Variants of a minibinder against the Shiga toxin A subunit

The target, the Shiga toxin A subunit: MKLKYLPPLLLSLVSAPLFAAPDIVGECSKPGRSVDREMQIVMEHTLHIDMKQIDESKTKTEILSAQPAGELLISQLAQETYDSLTDKSKSSPESYKKLFSVNPPYNLVLRITYVNRDNKKNIFIASGLADKDECSVHFNGWLTEQREF

The starting binder, 65 residues long: MKLIPHLPDGDDNPSPQQVDFFAYMLVNLVKTARAGKSKYTEEEAQAVADDFEKKHPDKLKEVLN

This is the structural model for those sequences.
């Protein structure tokens, strides 16, 4: 991008695509992709919500943050991955750290709105890791903003 | 408005790695609010972070870098 071609066109930026991060951020943030899927699992199994009531055509996601994982987060992901292995004899946390460092995952923080057939809304902020190969690398947890059902 | 946090393994006994992943989420939320790029005020985001800091001392400081 050439700096001499950056006019003060703040109003026109509203109509431009907002892809400041790689395509995996946009793809993995869509309804039906990994962070939404993990949040739906939480709603069903942890919050005991009957998921049949949800109008999936009204599910909305908003990207609040999409930043590449830093060294600390990569190290924790590598340690967790290593700890989960049934057979640890062929790997180490360091080997996984090296693997994840080649193409670091992105930490997505999404605001997700679910609407049921009575037009009641649940709103959560949910976070997960996504990389070039997989949208569901890790689910980091959620915040409840609103629970109407 | 109060944001209520939840860790994936439950709030009672999260693994150390889960605490780190969640702390990183909170740091990103606070940074986004401070930049004016969030629907949440910095005060709302900071309130969640402060409650987390009471439960996990120094964790947010550790993940800031």
């Amino acid at each position: 991008m050439k700096l001499k071609y950056l006019p003060p066109l703040l109003l026109s930026l509203v109509s431009a695509p907002l892809f400041a991060a790689p395509d995996i951020v946009g793809e993995c943030s869509k309804p039906g992709r990994s962070v939404d899927r993990e949040m739906q699992i939480v709603m069903e199994h942890t919050l005991h919500i009957d998921m049949k009531q949800i109008d999936e055509s009204k599910t909305k996601t908003e990207i609040l943050s999409a930043q590449p994982a830093g060294e600390l987060l990569i190290s924790q992901l590598a340690q967790e991955t290593y700890d989960s292995l049934t057979d640890k004899s062929k790997s180490s946390p360091e080997s996984y750290k090296k693997l994840f460092s080649v193409n670091p995952p992105y930490n997505l923080v999404l605001r997700i709105t679910y609407v049921n057939r009575d037009n009641k809304k649940n709103i959560f902020i949910a976070s997960g890791l996504a990389d070039k190969d997989e949208c569901s690398v890790h689910f980091n947890g959620w915040l409840t903003e609103q629970r109407e059902f | 408005m109060k944001l209520i946090p939840h860790l994936p393994d439950g709030d009672d006994n999260p693994s150390p790695q889960q605490v780190d992943f969640f702390a990183y989420m909170l740091v990103n939320l606070v940074k986004t609010a401070r930049a004016g790029k969030s629907k949440y005020t910095e005060e709302e985001a900071q309130a969640v972070a402060d409650d987390f800091e009471k439960k996990h001392p120094d964790k947010l400081k550790e993940v800031l870098n």

Every structure and outcome described here is computed, and none is measured.

The site combines a sheet with a neighboring helix. The binder's short strand, including I4 and H6, pairs with the target strand at W142 and T144. The binder's first helix lays M25 against target V109, I125 and L143 on the sheet, and F21 between the sheet and target L73 and L77. Polar target residues flank the site, with Q76, E80 and D83 on one side and E62, R111 and E145 on the other. Each trial alters the running best, initially the starting design.

Trial 1. What does L3S do to a binder loop whose leucine rests on target I125, L143 and E145?

Result: The variant is predicted to bind more weakly and is set aside. No reliable placement emerges, so its contacts are unknown. Serine is probably too small and polar to cover the hydrophobic I125 and L143.

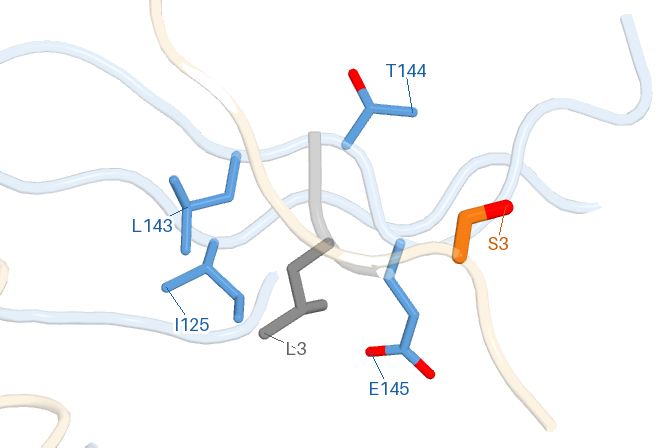
L3S laid onto the earlier design's pose near target I125, L143 and E145, with the old side chain gray, the new one orange and target residues blue. The close-ups each come from a single predicted structure, whose polar contacts are dashed; the text goes by what most predictions agree on, which may be fewer bonds.

Trial 2. How do Q18F, F22H and Y24F fare together in the first helix? Binder Q18 hydrogen-bonds to target E80 and H138, F22 lies on G141 and L143, and Y24 touches L73 and N107.

Result: Predicted binding is far weaker, and the starting design stays. The model cannot place the variant with confidence. Losing the glutamine's hydrogen bonds and putting a polar ring beside L143 could both hurt, but the three mutations cannot be judged separately.

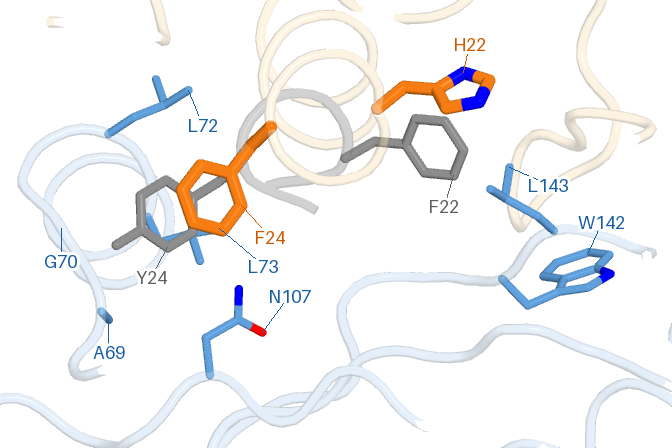
Y24F and F22H with target L72, L73, N107, W142 and L143.

Trial 3. What comes of I4E with N28Q? Binder I4 pairs through its backbone with target T144, while N28, in the first helix, only grazes S65, Q67, N107 and V109.

Result: Predicted binding is about the same, and neither mutation is kept. E4 retains the backbone bond. The longer Q28 hydrogen-bonds to target S65 and N107 and lies against Q67 and V109, yet these added contacts bring no evident gain.

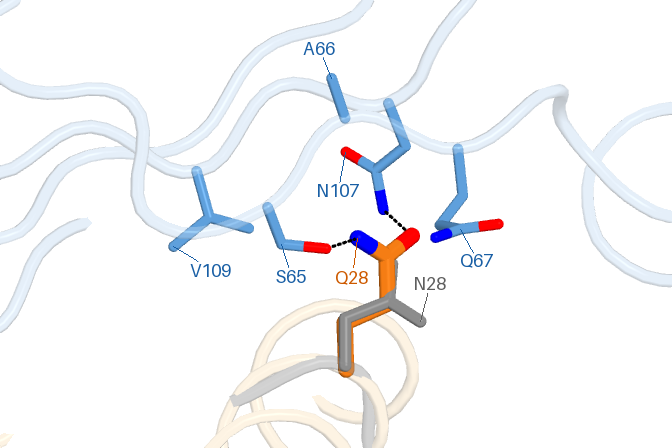
N28Q with target S65, Q67, N107 and V109.

Trial 4. What if I4P, M25F and K39P are combined? Binder I4 makes its strand bond to T144, and M25 covers target V109, I125, A126, S127, W142 and L143. The binder's loop residue K39 forms a salt bridge with E62, close to the like-charged R111.

Result: The combination is predicted to weaken binding and is dropped, with no dependable pose to inspect. Proline lacks the amide hydrogen used in strand pairing, which makes I4P a suspect, though this trial does not isolate it.

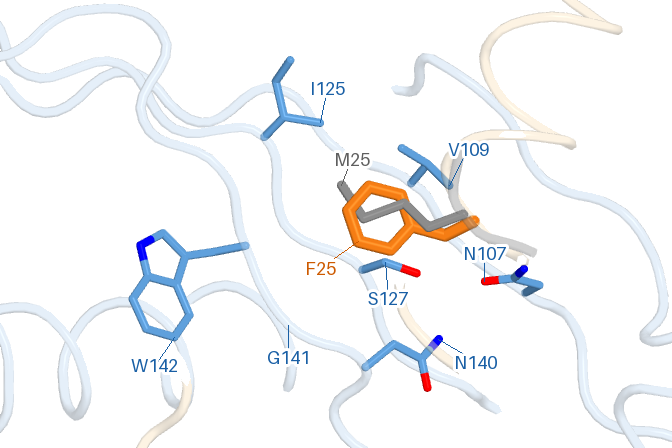
M25F with target V109, I125, S127, G141 and W142.

Trial 5. What does M25F do alone, replacing the methionine that lies across the target sheet?

Result: This variant is predicted to bind more tightly and becomes the running best. F25 keeps all the methionine's partners and adds target G141, while binder K39 stops leaning on R111. A broad, rigid ring plausibly suits this largely hydrophobic surface. The previous setback therefore seems to involve one or both prolines.

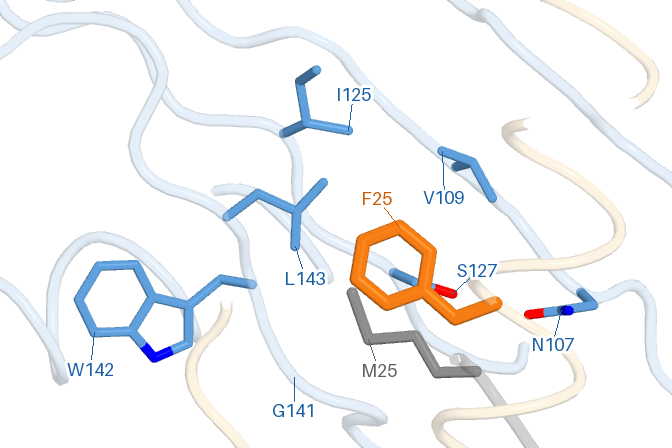
M25F with target V109, I125, G141, W142 and L143.

Trial 6. How about Q17R and Y24H, both facing the target helix? In the running best, binder Q17 only skims Q76, Q79, E80 and D83, and Y24 rests on L73.

Result: The pair is predicted to strengthen binding greatly, and both are carried forward. R17 lies against target E80, while H24 touches L72 and L73 and hydrogen-bonds to Q76. Hydrogen bonds from binder Q18 to H138 and from D20 to Q76 disappear. A closer fit along the helix may outweigh those losses, but neither mutation can be credited alone.

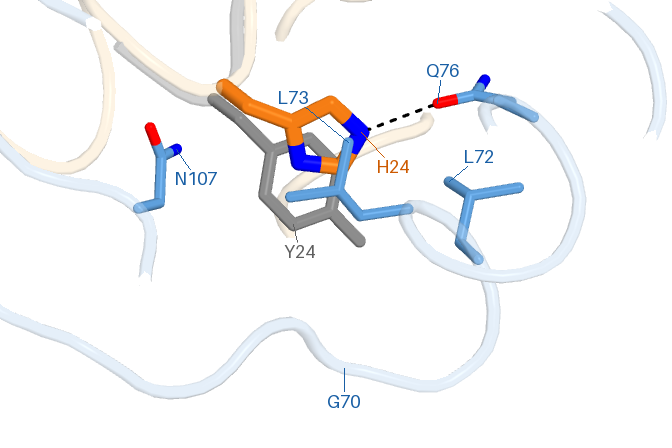
Y24H with target L72, L73, Q76 and N107.

Trial 7. What happens with L29F, where the leucine in the binder's first helix hardly reaches target V109, I125 and L143?

Result: Tighter binding is predicted, and F29 joins the running best. The ring settles against target L64, I125 and L143, probably filling hydrophobic space that leucine leaves open. Elsewhere, binder D20 regains its bond to Q76, Y40 leans on R111, and F25 loses touch with A126.

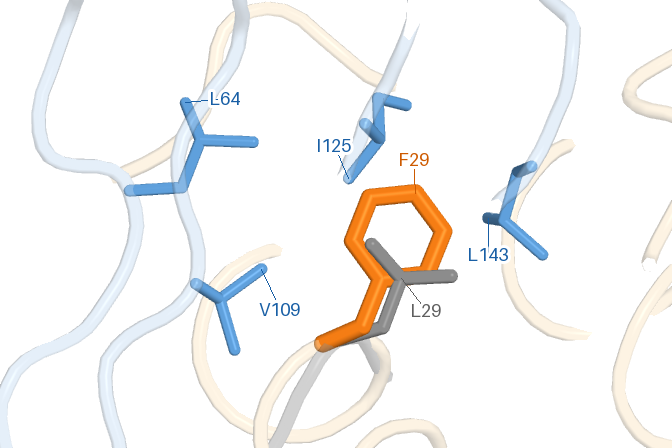
L29F with target L64, V109, I125 and L143.

Trial 8. What is the effect of F21M, H24Y and F25M? Binder F21 sits among target L73, L77, E80, H138 and N140. H24 contacts L72, L73 and Q76, and F25 spans the sheet from V109 to L143.

Result: The variant is predicted to bind more weakly and is not kept. M21 gains target L129 but loses L77 and E80, and M25 loses V109 and G141. Y24 bonds to Q76 and the L73 backbone but leaves L72. Undoing M25F likely contributes, given trial 5, while the share of the other two is unclear.

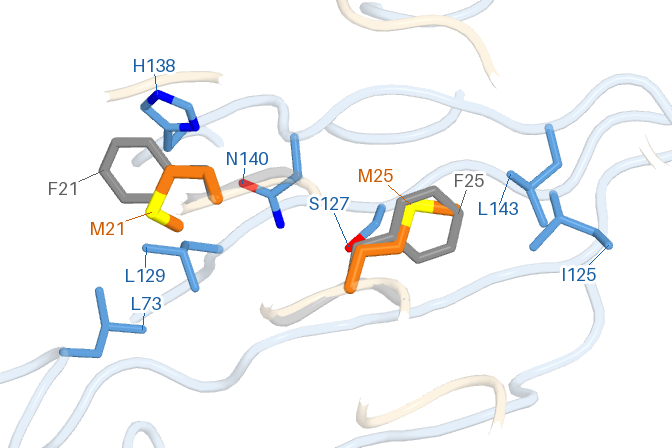
F25M and F21M, with the old binder laid onto the new pose, near target L73, I125, L129, H138 and L143.

Trial 9. What does I4E do by itself, at the binder strand position paired with target T144?

Result: Predicted binding is essentially unchanged, so I4 stays. The backbone hydrogen bond persists, as in trial 3, suggesting that this position works mainly through its main chain.

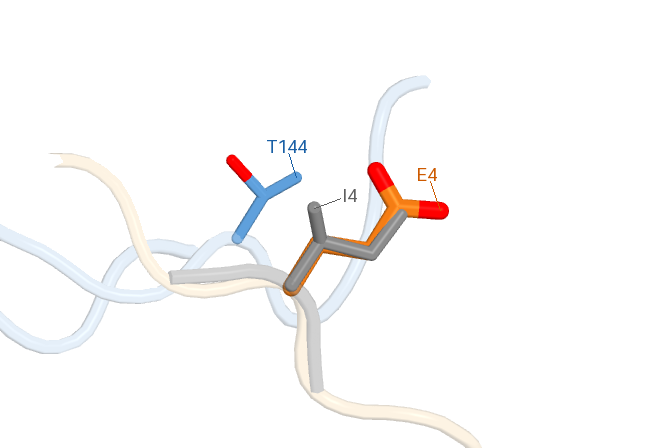
I4E beside target T144, with the old binder laid onto the new pose.

Trial 10. What about R17K, where the binder's arginine now lies along target Q79 and E80?

Result: The two designs are predicted to bind about equally, and R17 remains. K17 touches E80 and forms a salt bridge with D83. Such a bridge may be worth little at the rim of the site, where water competes for the charges.

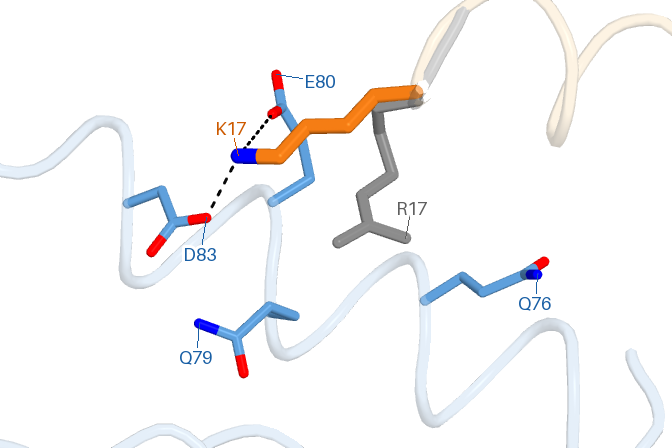
R17K with target Q76, Q79, E80 and D83.

Trial 11. How does the binder respond to L3A with D20S? Its L3 covers target I125, L143 and E145, and D20, in the first helix, touches and hydrogen-bonds to Q76.

Result: It is predicted to bind far more weakly, and both mutations are discarded. A3 reaches only L143, and S20 scarcely meets Q76. Binder F21 also loses N140, F29 loses target L64, and Y40 loses its bond to R111. Shortening L3 probably contributes, in line with trial 1, although D20S may add to the damage.

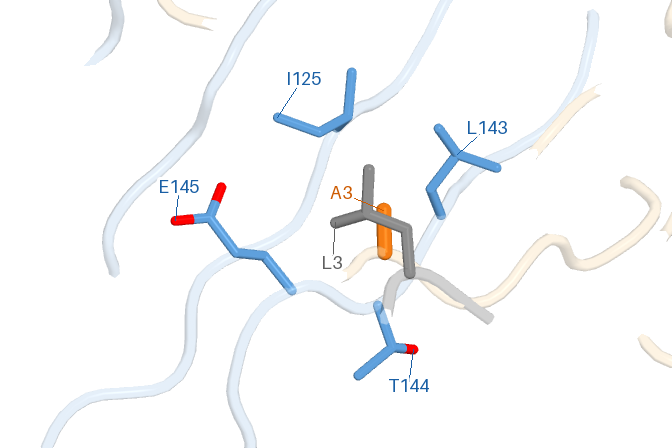
L3A with target I125, L143, T144 and E145.

Trial 12. What if R17E reverses the charge of the binder residue lying on target Q79 and E80?

Result: Predicted binding hardly moves, and R17 is retained. E17 sits near the like-charged D83 without an apparent penalty. Since arginine, lysine and glutamate fare alike, charge here seems unimportant, which hints that Y24H matters more in trial 6.

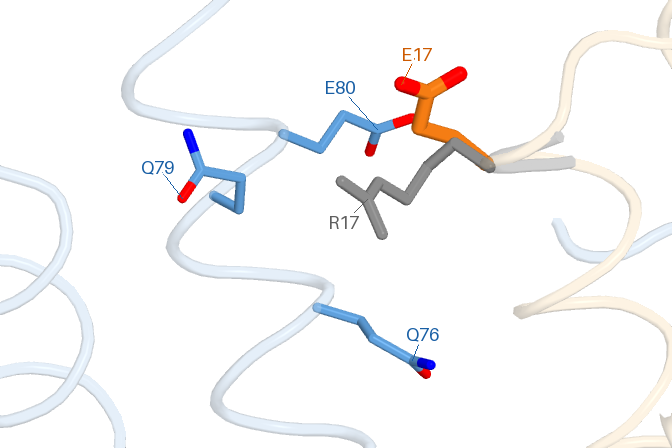
R17E with target Q76, Q79 and E80.

Trial 13. What follows from F29D, at the binder ring that contacts target L64, I125 and L143?

Result: The mutation is predicted to weaken binding severely, so F29 stays. There is no trustworthy pose. Aspartate presumably both removes the ring's packing and brings a charge to a greasy patch that cannot compensate it.

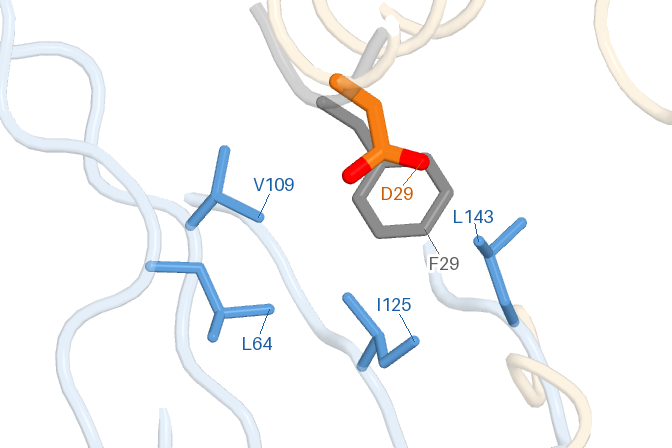
F29D laid onto the earlier design's pose, with target L64, V109, I125 and L143.

Trial 14. What do D20N and F25I do together? Binder D20 bonds to target Q76, and F25 lies over V109, I125, S127 and G141 to L143.

Result: Far weaker binding is predicted, and the running best is unchanged. Without a reliable placement, contacts cannot explain the drop. The branched isoleucine might fit the sheet poorly, or asparagine might be unsuitable at position 20.

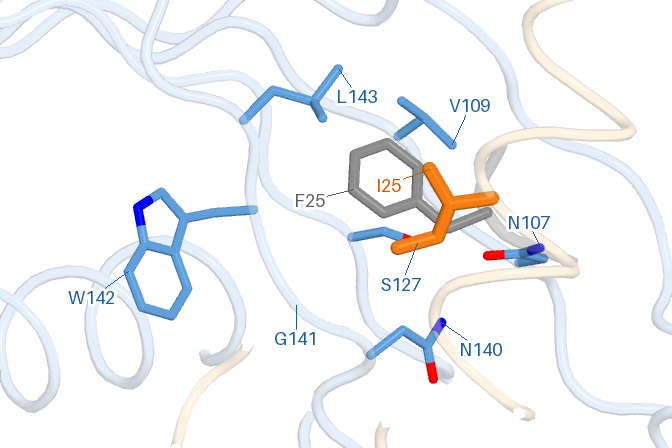
F25I with target V109, S127, G141, W142 and L143.

Trial 15. How do D20L, H24Q and K39P fare? Binder D20 and H24 both hydrogen-bond to target Q76, and H24 also touches L72 and L73. K39 pairs with E62 while lying against the positive R111.

Result: The variant is predicted to bind more tightly, and all three enter the running best. L20 nestles against target L13, L72, L73 and Q76. Q24 keeps L73 and hydrogen-bonds to the L13 backbone, and P39 rests on target L64. Binder V27 gains L10, R17 bonds to Q76 and F25 regains A126, while L3 loses I125 and F21 loses E80. Burying the target's leucines and removing a repulsion from R111 may both help, though no mutation is isolated. That P39 is accommodated here points further toward I4P in trial 4.

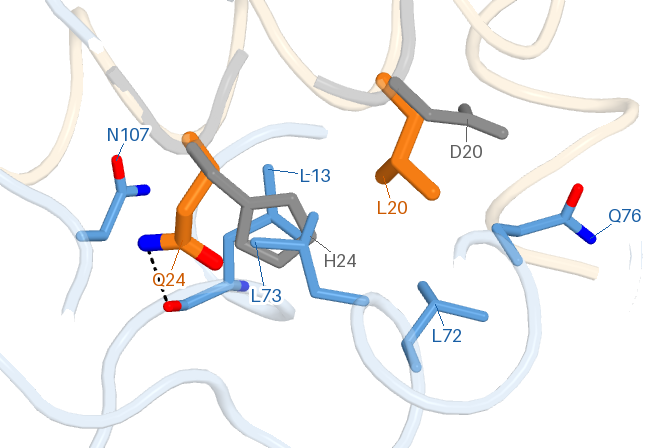
H24Q and D20L, with the old binder laid onto the new pose, near target L13, L72, L73 and Q76.

Trial 16. What does F25V do, where the binder's ring covers target V109, I125 to S127 and G141 to L143?

Result: Predicted binding is about level, and F25 is kept. V25 touches only V109, S127 and N140, but binder L3 regains I125, P5 meets L143 and F22 meets W142. These neighbors may make up for the smaller side chain. Neither branching nor loss of the ring is thus a sufficient explanation for trial 14, although the surrounding design differs.

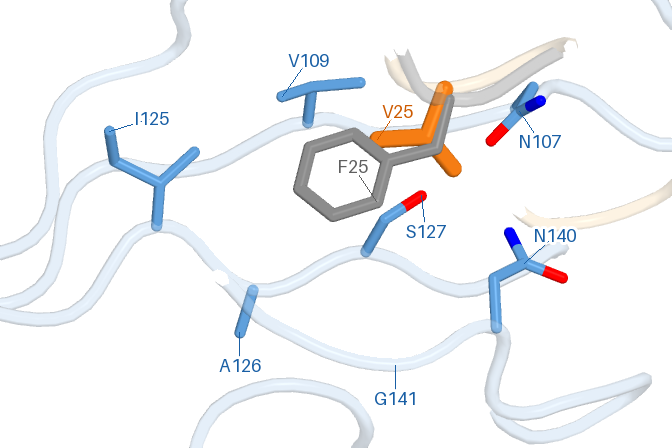
F25V with target V109, I125, S127, N140 and G141.

The best design overall comes from trial 15. It carries Q17R, D20L, Y24Q, M25F, L29F and K39P, has a confidently modelled interface, and is predicted to bind far more tightly than the start.

Its sequence: MKLIPHLPDGDDNPSPRQVLFFAQFLVNFVKTARAGKSPYTEEEAQAVADDFEKKHPDKLKEVLN

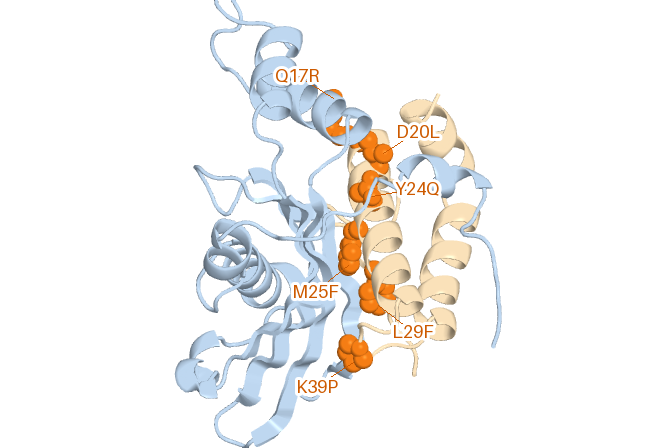
The final complex, with the target pale blue, the binder pale orange and side chains that differ from the start as orange spheres.

What does this target want from a binder? The predictions favor hydrophobic cover for the sheet around target L64, V109, I125 and L143, supplied by leucine at binder position 3 and phenylalanines at 25 and 29. At 25, phenylalanine outdoes methionine, though valine serves about as well in the final setting. Toward target L13, L72 and L73, they favor binder L20, F21 and a hydrogen-bonding Q24, with P39 at the other flank, all on evidence from combined mutations.

Binder position 17 accepts either charge, and position 4 accepts isoleucine or glutamate with its backbone paired to target T144. The predictions argue against a small side chain at 3, an acidic one at 29 and, less certainly, proline in the pairing strand.